# Mutations in a minibinder against a Microthrixaceae protein

The target is an endonuclease/exonuclease/phosphatase domain-containing protein from Microthrixaceae.

Target sequence: MTQRGVFRVACWNIHHGAPGSTWFAKSESLIAGVAQLDADVVVLCEVDHRVWRSRFRNQTQMLAKRLGYHALFAPARRLTPGWYGNALLSRSLPRRTEVLALPARRGAENRSALLTAIPLGGRAVSVAGAHLQNAGRSGSGRIEAIAQLAVVTAAMAARPNPALITGDFNLTEEFVEPAFAGAGLTAVPTGPTYPYPNARRRIDWMGVRGLKVVSSEAVALYGSDHLAITADLMPAGRDGPQPEK

Starting binder: MRTVTTPVESDEDDEVLPMTITAEIDDEKETVRLRITYDPESPLADLLRRRARNLSRLFRVKVVFNDDDD

Modelled complex:
């Protein structure tokens, strides 16, 4: 019996596990939300590592242990005590993991990307997870987010297909879609992702290279001020010609 | 104008090309120049150039490689 070839990737900015616009993490709601995604890989943004607002939990380790994942944490900002950053949960063991510090202006919140390779769908899949600069009310962070997206896509250019990049980009379609097209990435179709529960803006994205999108959606889950996104994917060359030119 | 450098590291595995990516951000013009420094003798160098050349088509982004003229 085989379901080989098709795998699920999810991305969720979890707001350190605090539901909606609240401040303190609710661990059981977060665990239930991540479990509900039922994904082979989950890229999480705004993950706390031993920070007081999440009761000094290592949220990455908690999710991995409770849900049976291998886990990676990419610190972005030191909060003293603790860190916050991005996490990647995977049913398969990730390999060749790097954490990239992304360019940001002085005084801006530090951002990072996590790059790795994961056995998925019978292939080694290059995966990047990133949380990009928030543009703010004035839009002054927009050029940082554009530069950060360009850095991550450039870093992924030397990595094998199949490949994907996902995360909270803090950029809307008029910036992300041309960037994806220029970088040879196909945008996974989803609806708006922010704010939960009645999203109006699409700022969480997934782009793929050498992968076919079987299905995708934005999912309203209790536990954050963002919706999650999910995609069922398969290697593009499994069922026919897949020229990578 | 701001310049930030992001190194990309790898093991000795041929599947990943080590490189340095420097972002030169011009806030007033809202433009970015990405300067990519890599080993042109790497077996992955041609792949990098082929995949990355189209990044210069990104809105307000230009990509230059270390073996391009300044």
């Amino acid at each position: 019996m085989t379901q080989r070839g098709v795998f699920r990737v999810a991305c969720w900015n979890i707001h350190h596990g605090a539901p909606g616009s609240t401040w303190f993490a609710k661990s059981e709601s977060l665990i239930a939300g991540v479990a509900q995604l039922d994904a082979d890989v989950v890229v999480l943004c705004e993950v706390d590592h031993r920070v007081w607002r999440s009761r000094f939990r290592n949220q990455t380790q908690m999710l991995a242990k409770r849900l049976g994942y291998h886990a990676l944490f990419a610190p972005a900002r030191r909060l003293t005590p603790g860190w916050y950053g991005n996490a990647l949960l995977s049913r398969s063991l990730p390999r060749r993991t790097e954490v990239l510090a992304l360019p940001a202006r002085r005084g801006a919140e530090n951002r990072s990307a996590l790059l790795t390779a994961i056995p998925l769908g019978g292939r080694a899949v290059s995966v990047a997870g990133a949380h990009l600069q928030n543009a703010g009310r004035s839009g002054s962070g927009r050029i940082e987010a554009i530069a950060q997206l360009a850095v991550v896509t450039a870093a992924m250019a030397a990595r094998p297909n199949p490949a994907l990049i996902t995360g909270d980009f803090n950029l809307t379609e008029e910036f992300v879609e041309p960037a994806f097209a220029g970088a040879g990435l196909t945008a996974v179709p989803t609806g708006p992702t922010y704010p939960y529960p009645n999203a109006r803006r699409r700022i969480d994205w997934m782009g793929v290279r050498g992968l076919k999108v079987v299905s995708s959606e934005a999912v309203a889950l209790y536990g954050s001020d963002h919706l999650a996104i999910t995609a069922d994917l398969m290697p593009a060359g499994r069922d026919g010609p897949q020229p990578e030119k | 104008m701001r310049t930030v450098t992001t190194p990309v590291e790898s093991d000795e595995d041929d599947e990943v090309l080590p490189m340095t990516i420097t972002a030169e951000i011009d806030d007033e013009k809202e433009t970015v120049r990405l300067r990519i420094t890599y080993d042109p003798e790497s077996p992955l160098a041609d792949l990098l150039r082929r995949r990355a050349r189209n990044l210069s088509r990104l809105f307000r982004v230009k990509v230059v490689f270390n073996d391009d003229d300044d």

All structures and outcomes here are computed, and none has been confirmed by experiment.

## Thr6Val/Met19Trp/Leu34Tyr

In the binder's strands, Thr6 touches target Leu100 and Val151 and hydrogen-bonds to the Ala101 backbone, Met19 grazes the target helix around Ala155, and Leu34 meets its Ala150. The mutations are predicted to impair binding severely. No reliable complex emerges, perhaps because a hydroxyl is lost or the aromatic rings crowd the helix.

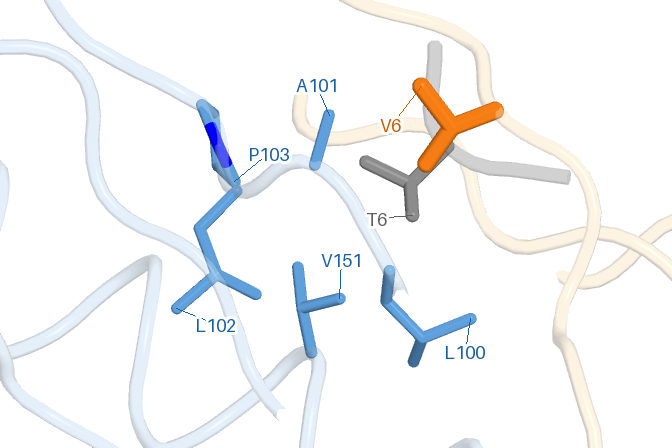
Thr6Val superposed on the earlier pose near Leu100 and Ala101, with the old side chain gray, the new orange and target residues blue. In every panel, a dashed line is a polar contact in that particular model; some don't hold up in repeat predictions, and the text doesn't count them.

## Arg2Val/Glu9Asn/Glu30Tyr/Val32Leu

First-strand Arg2 forms a salt bridge with target Glu144, loop residue Glu9 bonds through its backbone to target Glu98, and third-strand Glu30 and Val32 border target Ile143. The calculation strongly disfavors this variant. Its placement is uncertain, possibly reflecting the lost salt bridge.

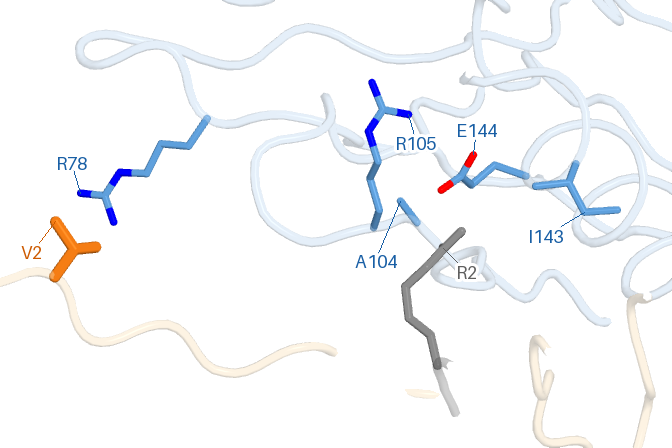
Arg2Val, superposed near target Arg105 and Glu144.

## Val16Asp/Ala23Lys/Ile25Val/Leu58Trp

Loop residues Val16 and Leu58 touch target Arg159 and Ala179, respectively, while second-strand Ala23 and Ile25 cover target Pro103, Ile143 and Ala147. A much weaker binder is expected. The model finds no convincing pose, and new charges at packing positions may contribute.

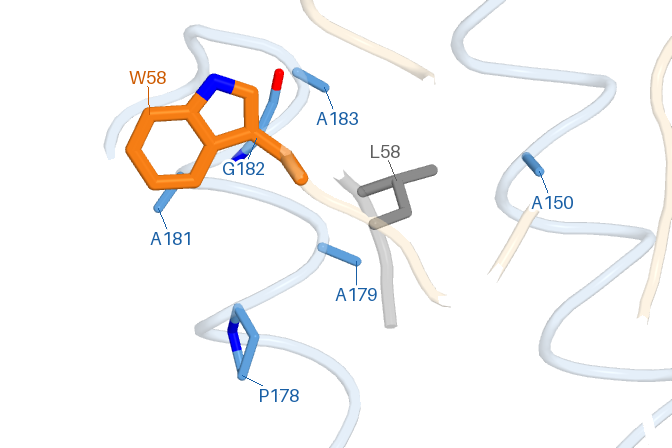
Leu58Trp, superposed near target Ala150 and Ala179.

## Arg51Gln

From the binder's helix, Arg51 hydrogen-bonds to the backbone of target Ala157 and Arg159, despite lying against the like-charged Arg209. Glutamine is computed to be highly unfavorable. The complex becomes poorly defined, suggesting that the shorter, neutral side chain cannot reproduce those bonds.

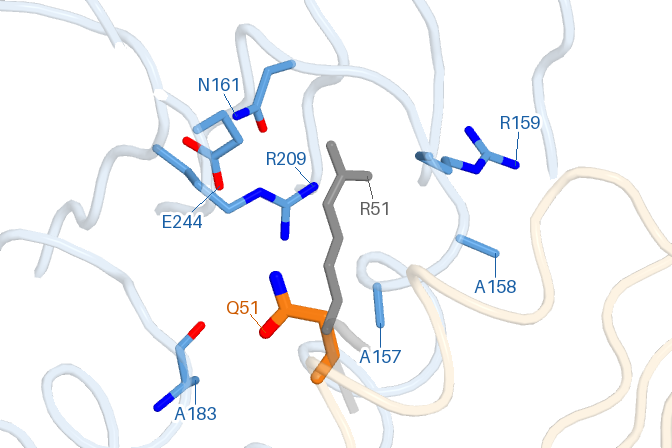
Arg51Gln, superposed near target Ala157, Arg159 and Arg209.

## Val32Leu

Third-strand Val32 rests against target Ile143 and Ala147. With leucine, the modelled interface deteriorates. Only the Ala147 contact survives, and binder Leu55 loses target Thr153 and Ala183, so the longer side chain may shift the binder.

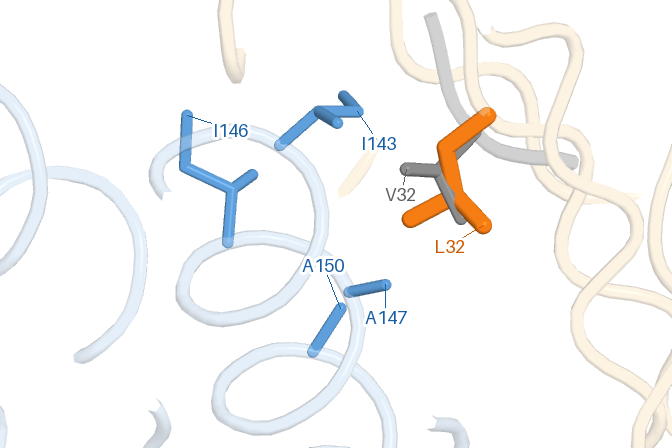
Val32Leu beside target Ile143 and Ala147.

## Met19Gln/Arg51Asn/Val61Ile

Alongside the hydrogen-bonding Arg51, this variant changes strand residues Met19 and Val61, which skim the target near Ala155 and Ala150. Binding is predicted to suffer greatly. No dependable pose remains, plausibly because asparagine lacks arginine's reach, although the other mutations may contribute.

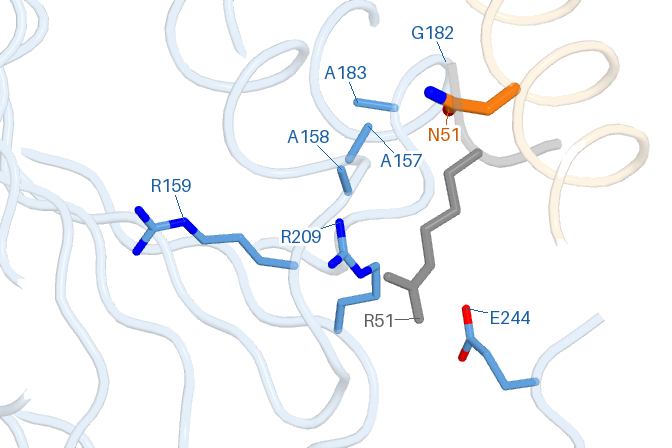
Arg51Asn, superposed near target Ala157 and Arg159.

## Val8Leu/Asn54Phe/Asn66Asp

First-strand Val8 contacts target Leu100 and Ala155, helical Asn54 meets target Gly182, and loop residue Asn66 has no steady partner. The variant is expected to be a weaker binder. The new residues keep the same partners, and binder Leu55 loses target Thr153, which leaves the cause unclear.

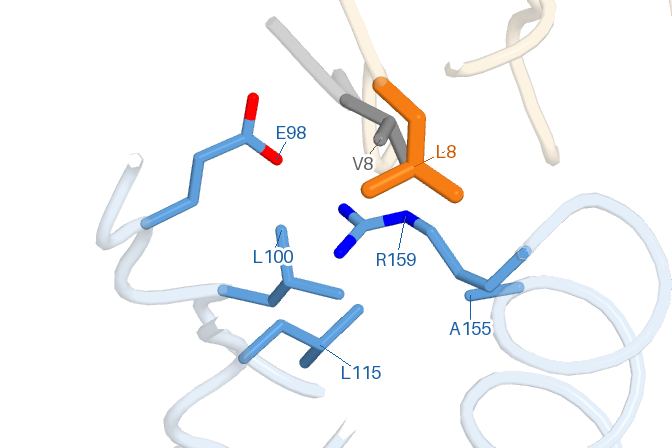
Val8Leu beside target Leu100 and Ala155.

## Arg2Lys/Asp13Tyr/Glu30Val

Binder Arg2 and loop residue Asp13 form salt bridges with target Glu144 and Arg96, respectively, while Glu30 brushes target Ile143. These mutations are strongly disfavored by the calculation. The binder cannot be placed reliably, perhaps because its charge pairing is disturbed.

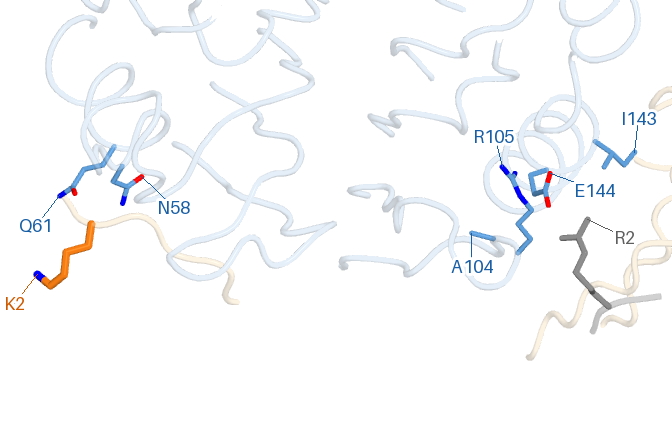
Arg2Lys, superposed near target Arg105 and Glu144.

## Val4Phe

Val4, in the first strand, touches target Pro103. Phenylalanine is predicted to improve binding, and this variant replaces the starting sequence as the best design so far. The ring spans target Ala101, Leu102 and Pro103, apparently covering surface that valine cannot reach. Binder Asp27 also gains a salt bridge with target Arg105.

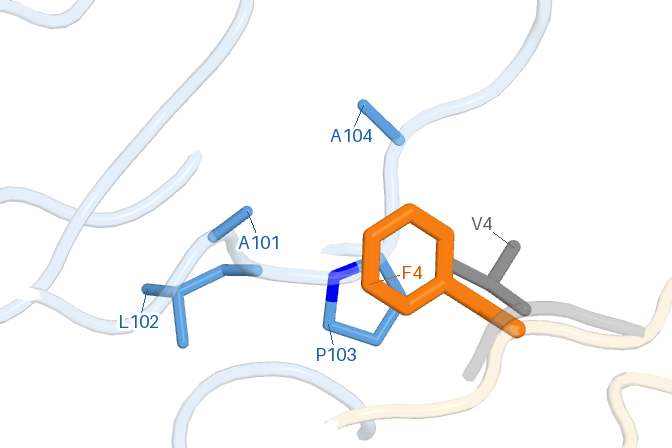
Val4Phe beside target Ala101, Leu102 and Pro103.

## Glu15Met/Ile25Tyr/Asn54His

Loop residue Glu15 grazes target Arg96, Ile25 lies against target Ile143 and Ala147, and Asn54 meets target Gly182. Relative to the Val4Phe design, the combination is computed to be very unfavorable. It yields no trustworthy pose, and tyrosine may be too bulky for the isoleucine site.

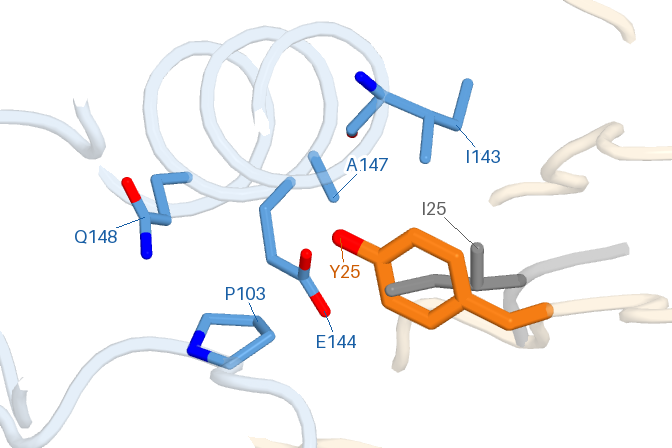
Ile25Tyr, superposed near target Ile143 and Ala147.

## Ile21Val/Leu48Gly/Phe59Tyr

Second-strand Ile21 covers target Val151, Ala154 and Ala155, helical Leu48 skims target Ala157 and Ala158, and loop residue Phe59 touches target Phe175. The modelled interface deteriorates sharply. Val21 retains only target Ala154 and Tyr59 has no steady contact, suggesting lost nonpolar packing; glycine may also destabilize the helix.

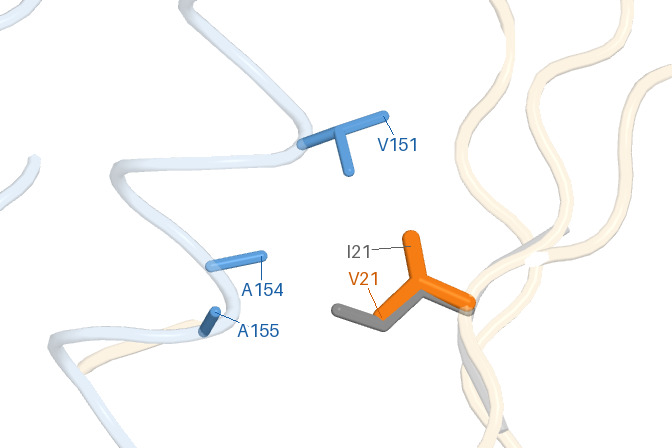
Ile21Val beside target Val151, Ala154 and Ala155.

## Val16Glu/Arg51Lys/Leu55Arg/Leu58Met

Binder Val16 and Arg51 both engage target Arg159, helical Leu55 meets target Ala183, and Leu58 brushes target Pro178 and Ala179. Far weaker binding is predicted. No clear pose results: lysine may not replace arginine's hydrogen bonds, and Arg55 would bring charge onto a nonpolar patch.

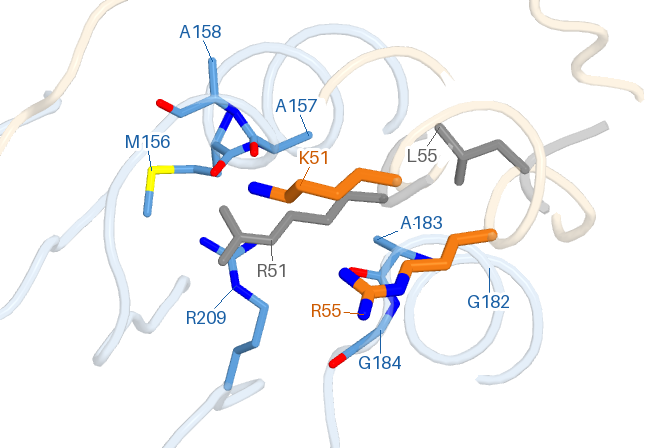
Arg51Lys/Leu55Arg, superposed near target Ala157, Ala183 and Arg209.

## Ser10Ala/Leu48Phe/Phe59Met

Loop residue Ser10 now has no steady partner, Leu48 only grazes the target helix, and Phe59 contacts target Phe175. The calculation strongly favors this variant, so all three mutations join Val4Phe in the best design so far.

Phe48 lies against target Ala157 and Ala158, Met59 reaches target Ala150 and Ala179, and binder Arg60 gains target Pro178. The small alanines probably leave room for a broad ring and a flexible nonpolar chain, although no single mutation can be credited.

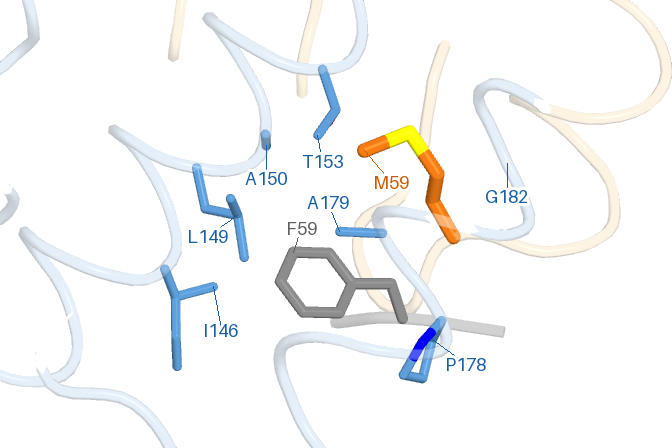
Phe59Met beside target Ala150 and Ala179.

## Glu15His/Val16Ser/Phe48Val/Leu58Arg

Binder Phe48 covers target Ala157 and Ala158. In the loops, Val16 and Leu58 touch target Arg159 and Ala181, and Glu15 has no steady partner. The mutations are predicted to impair binding greatly. The pose becomes uncertain, possibly because smaller residues at 16 and 48 remove packing.

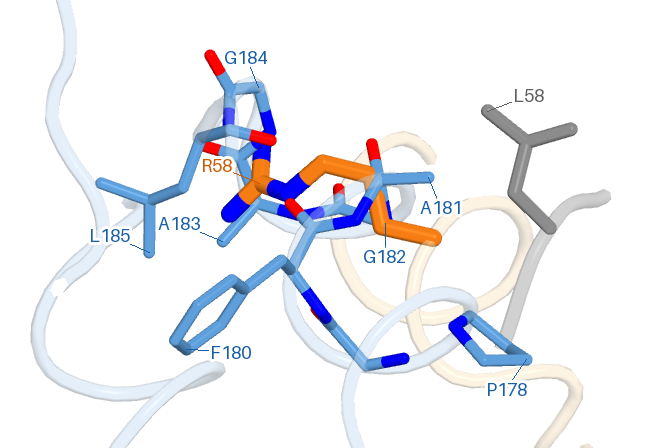
Leu58Arg, superposed near target Pro178 and Ala181.

## Pro7Arg

First-strand Pro7 makes only glancing contact with target Glu98 and Leu100. Arginine leaves predicted binding essentially unchanged, and the variant is set aside. Its contact is equally marginal, and gains and losses elsewhere appear to cancel.

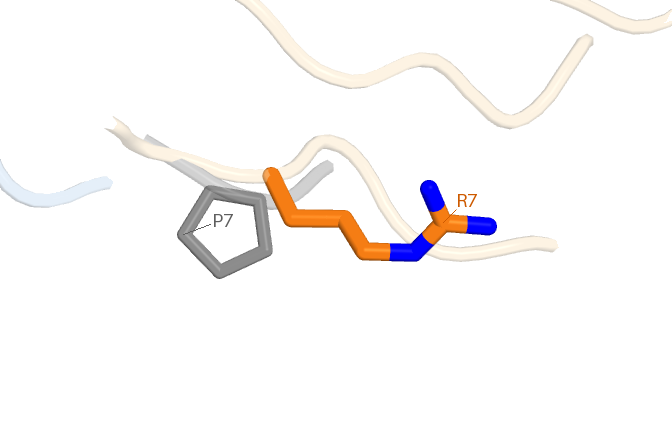
Pro7Arg, with no target residue close enough to draw.

## Val8Ile/Glu9Gly/Thr22Ile

Binder Val8 touches target Leu100, Glu9 bonds to target Glu98, and second-strand Thr22 lacks a steady contact. The computed effect is roughly neutral, so the mutations are not kept. Gly9 preserves the backbone bond, which needs no side chain. Ile8 adds target Ala155, perhaps offset by binder Ile21 losing target Ala154 and Ala155.

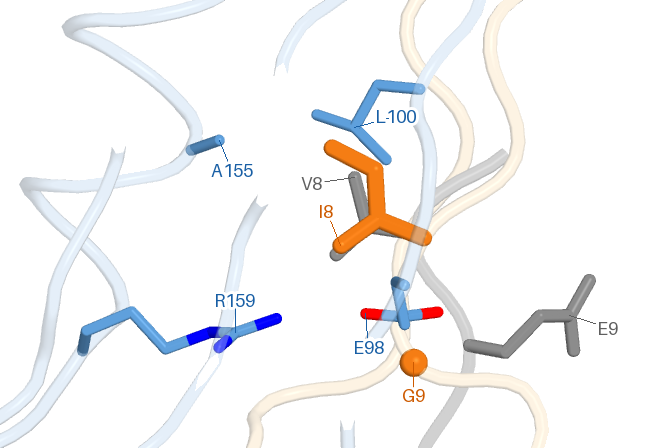
Val8Ile/Glu9Gly beside target Glu98, Leu100 and Ala155.

## Pro7Arg/Met19Leu/Leu44Asn/Leu58Asn

Binder Pro7 skims target Glu98 and Leu100, and Met19 now contacts target Ala158. In the loops, Leu58 meets target Ala181 and Leu44 has no steady partner. This variant is expected to be a stronger binder and is retained.

Asn58 rests against target Pro178, and binder Glu30 gains a salt bridge with target Arg142, while Arg7, Leu19 and Asn44 make little or no contact. Because Pro7Arg alone is neutral, the gain probably involves the other mutations.

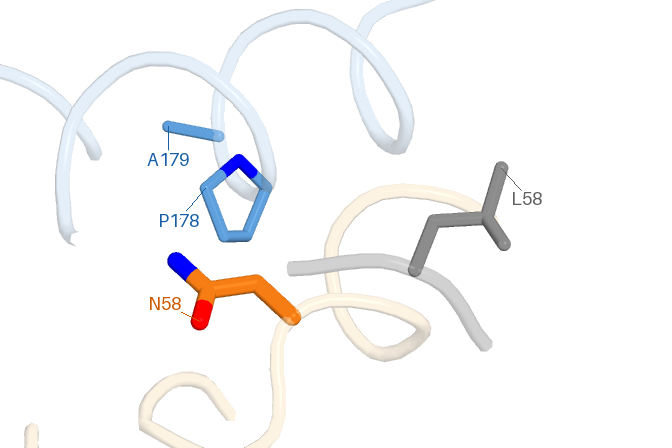
Leu58Asn near target Pro178 and Ala179, with the old binder superposed on the new pose.

## Arg51Leu

Binder Arg51 now hydrogen-bonds to target Asn161 as well as the Ala157 and Arg159 backbone. Leucine is computed to be highly unfavorable and is not kept. It touches target Ala157, Ala183 and Arg209, but its side chain cannot form hydrogen bonds. Those bonds apparently outweigh any relief of charge repulsion.

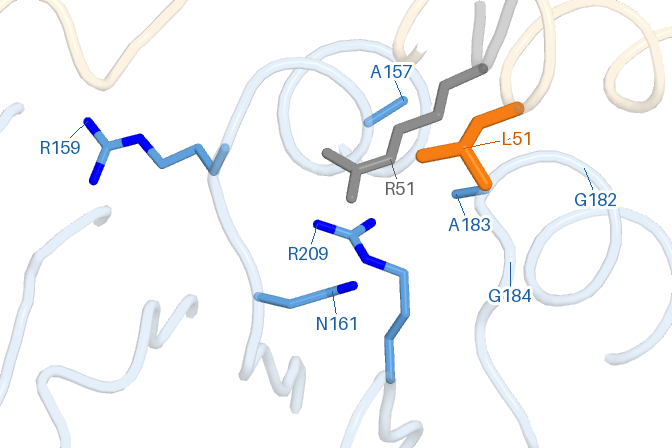
Arg51Leu beside target Ala157, Asn161 and Arg209.

## What the predictions favor

The best design overall carries Val4Phe/Pro7Arg/Ser10Ala/Met19Leu/Leu44Asn/Leu48Phe/Leu58Asn/Phe59Met. Its interface is confidently modelled, and it is predicted to bind much better than the starting design.

Final binder: MRTFTTRVEADEDDEVLPLTITAEIDDEKETVRLRITYDPESPNADLFRRRARNLSRNMRVKVVFNDDDD

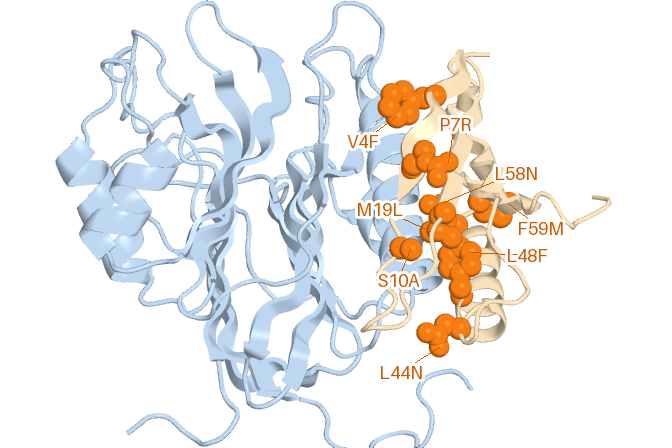
The final complex, with the target pale blue, the binder pale orange and mutated side chains as orange spheres.

The predictions favor arginine at binder position 51, bonding to the backbone at the end of the target's alanine-rich helix. They also favor broad nonpolar coverage: phenylalanine at 4 against target Pro103 and, as part of one combination, phenylalanine at 48 with methionine at 59. Aliphatic Ile21, Ile25, Val32, Leu34 and Leu55 line the target helix. Around them, binder Arg2, Asp14, Asp27 and Glu30 pair with target Glu144, Arg96, Arg105 and Arg142, respectively, though none is tested alone.

The clearest changes to avoid are replacing Arg51 and lengthening Val32 to leucine. Combined mutations suggest, less directly, avoiding bulky rings at 25 and 34, smaller residues at 21 and 48, new charges against nonpolar patches, and the loss of peripheral salt bridges.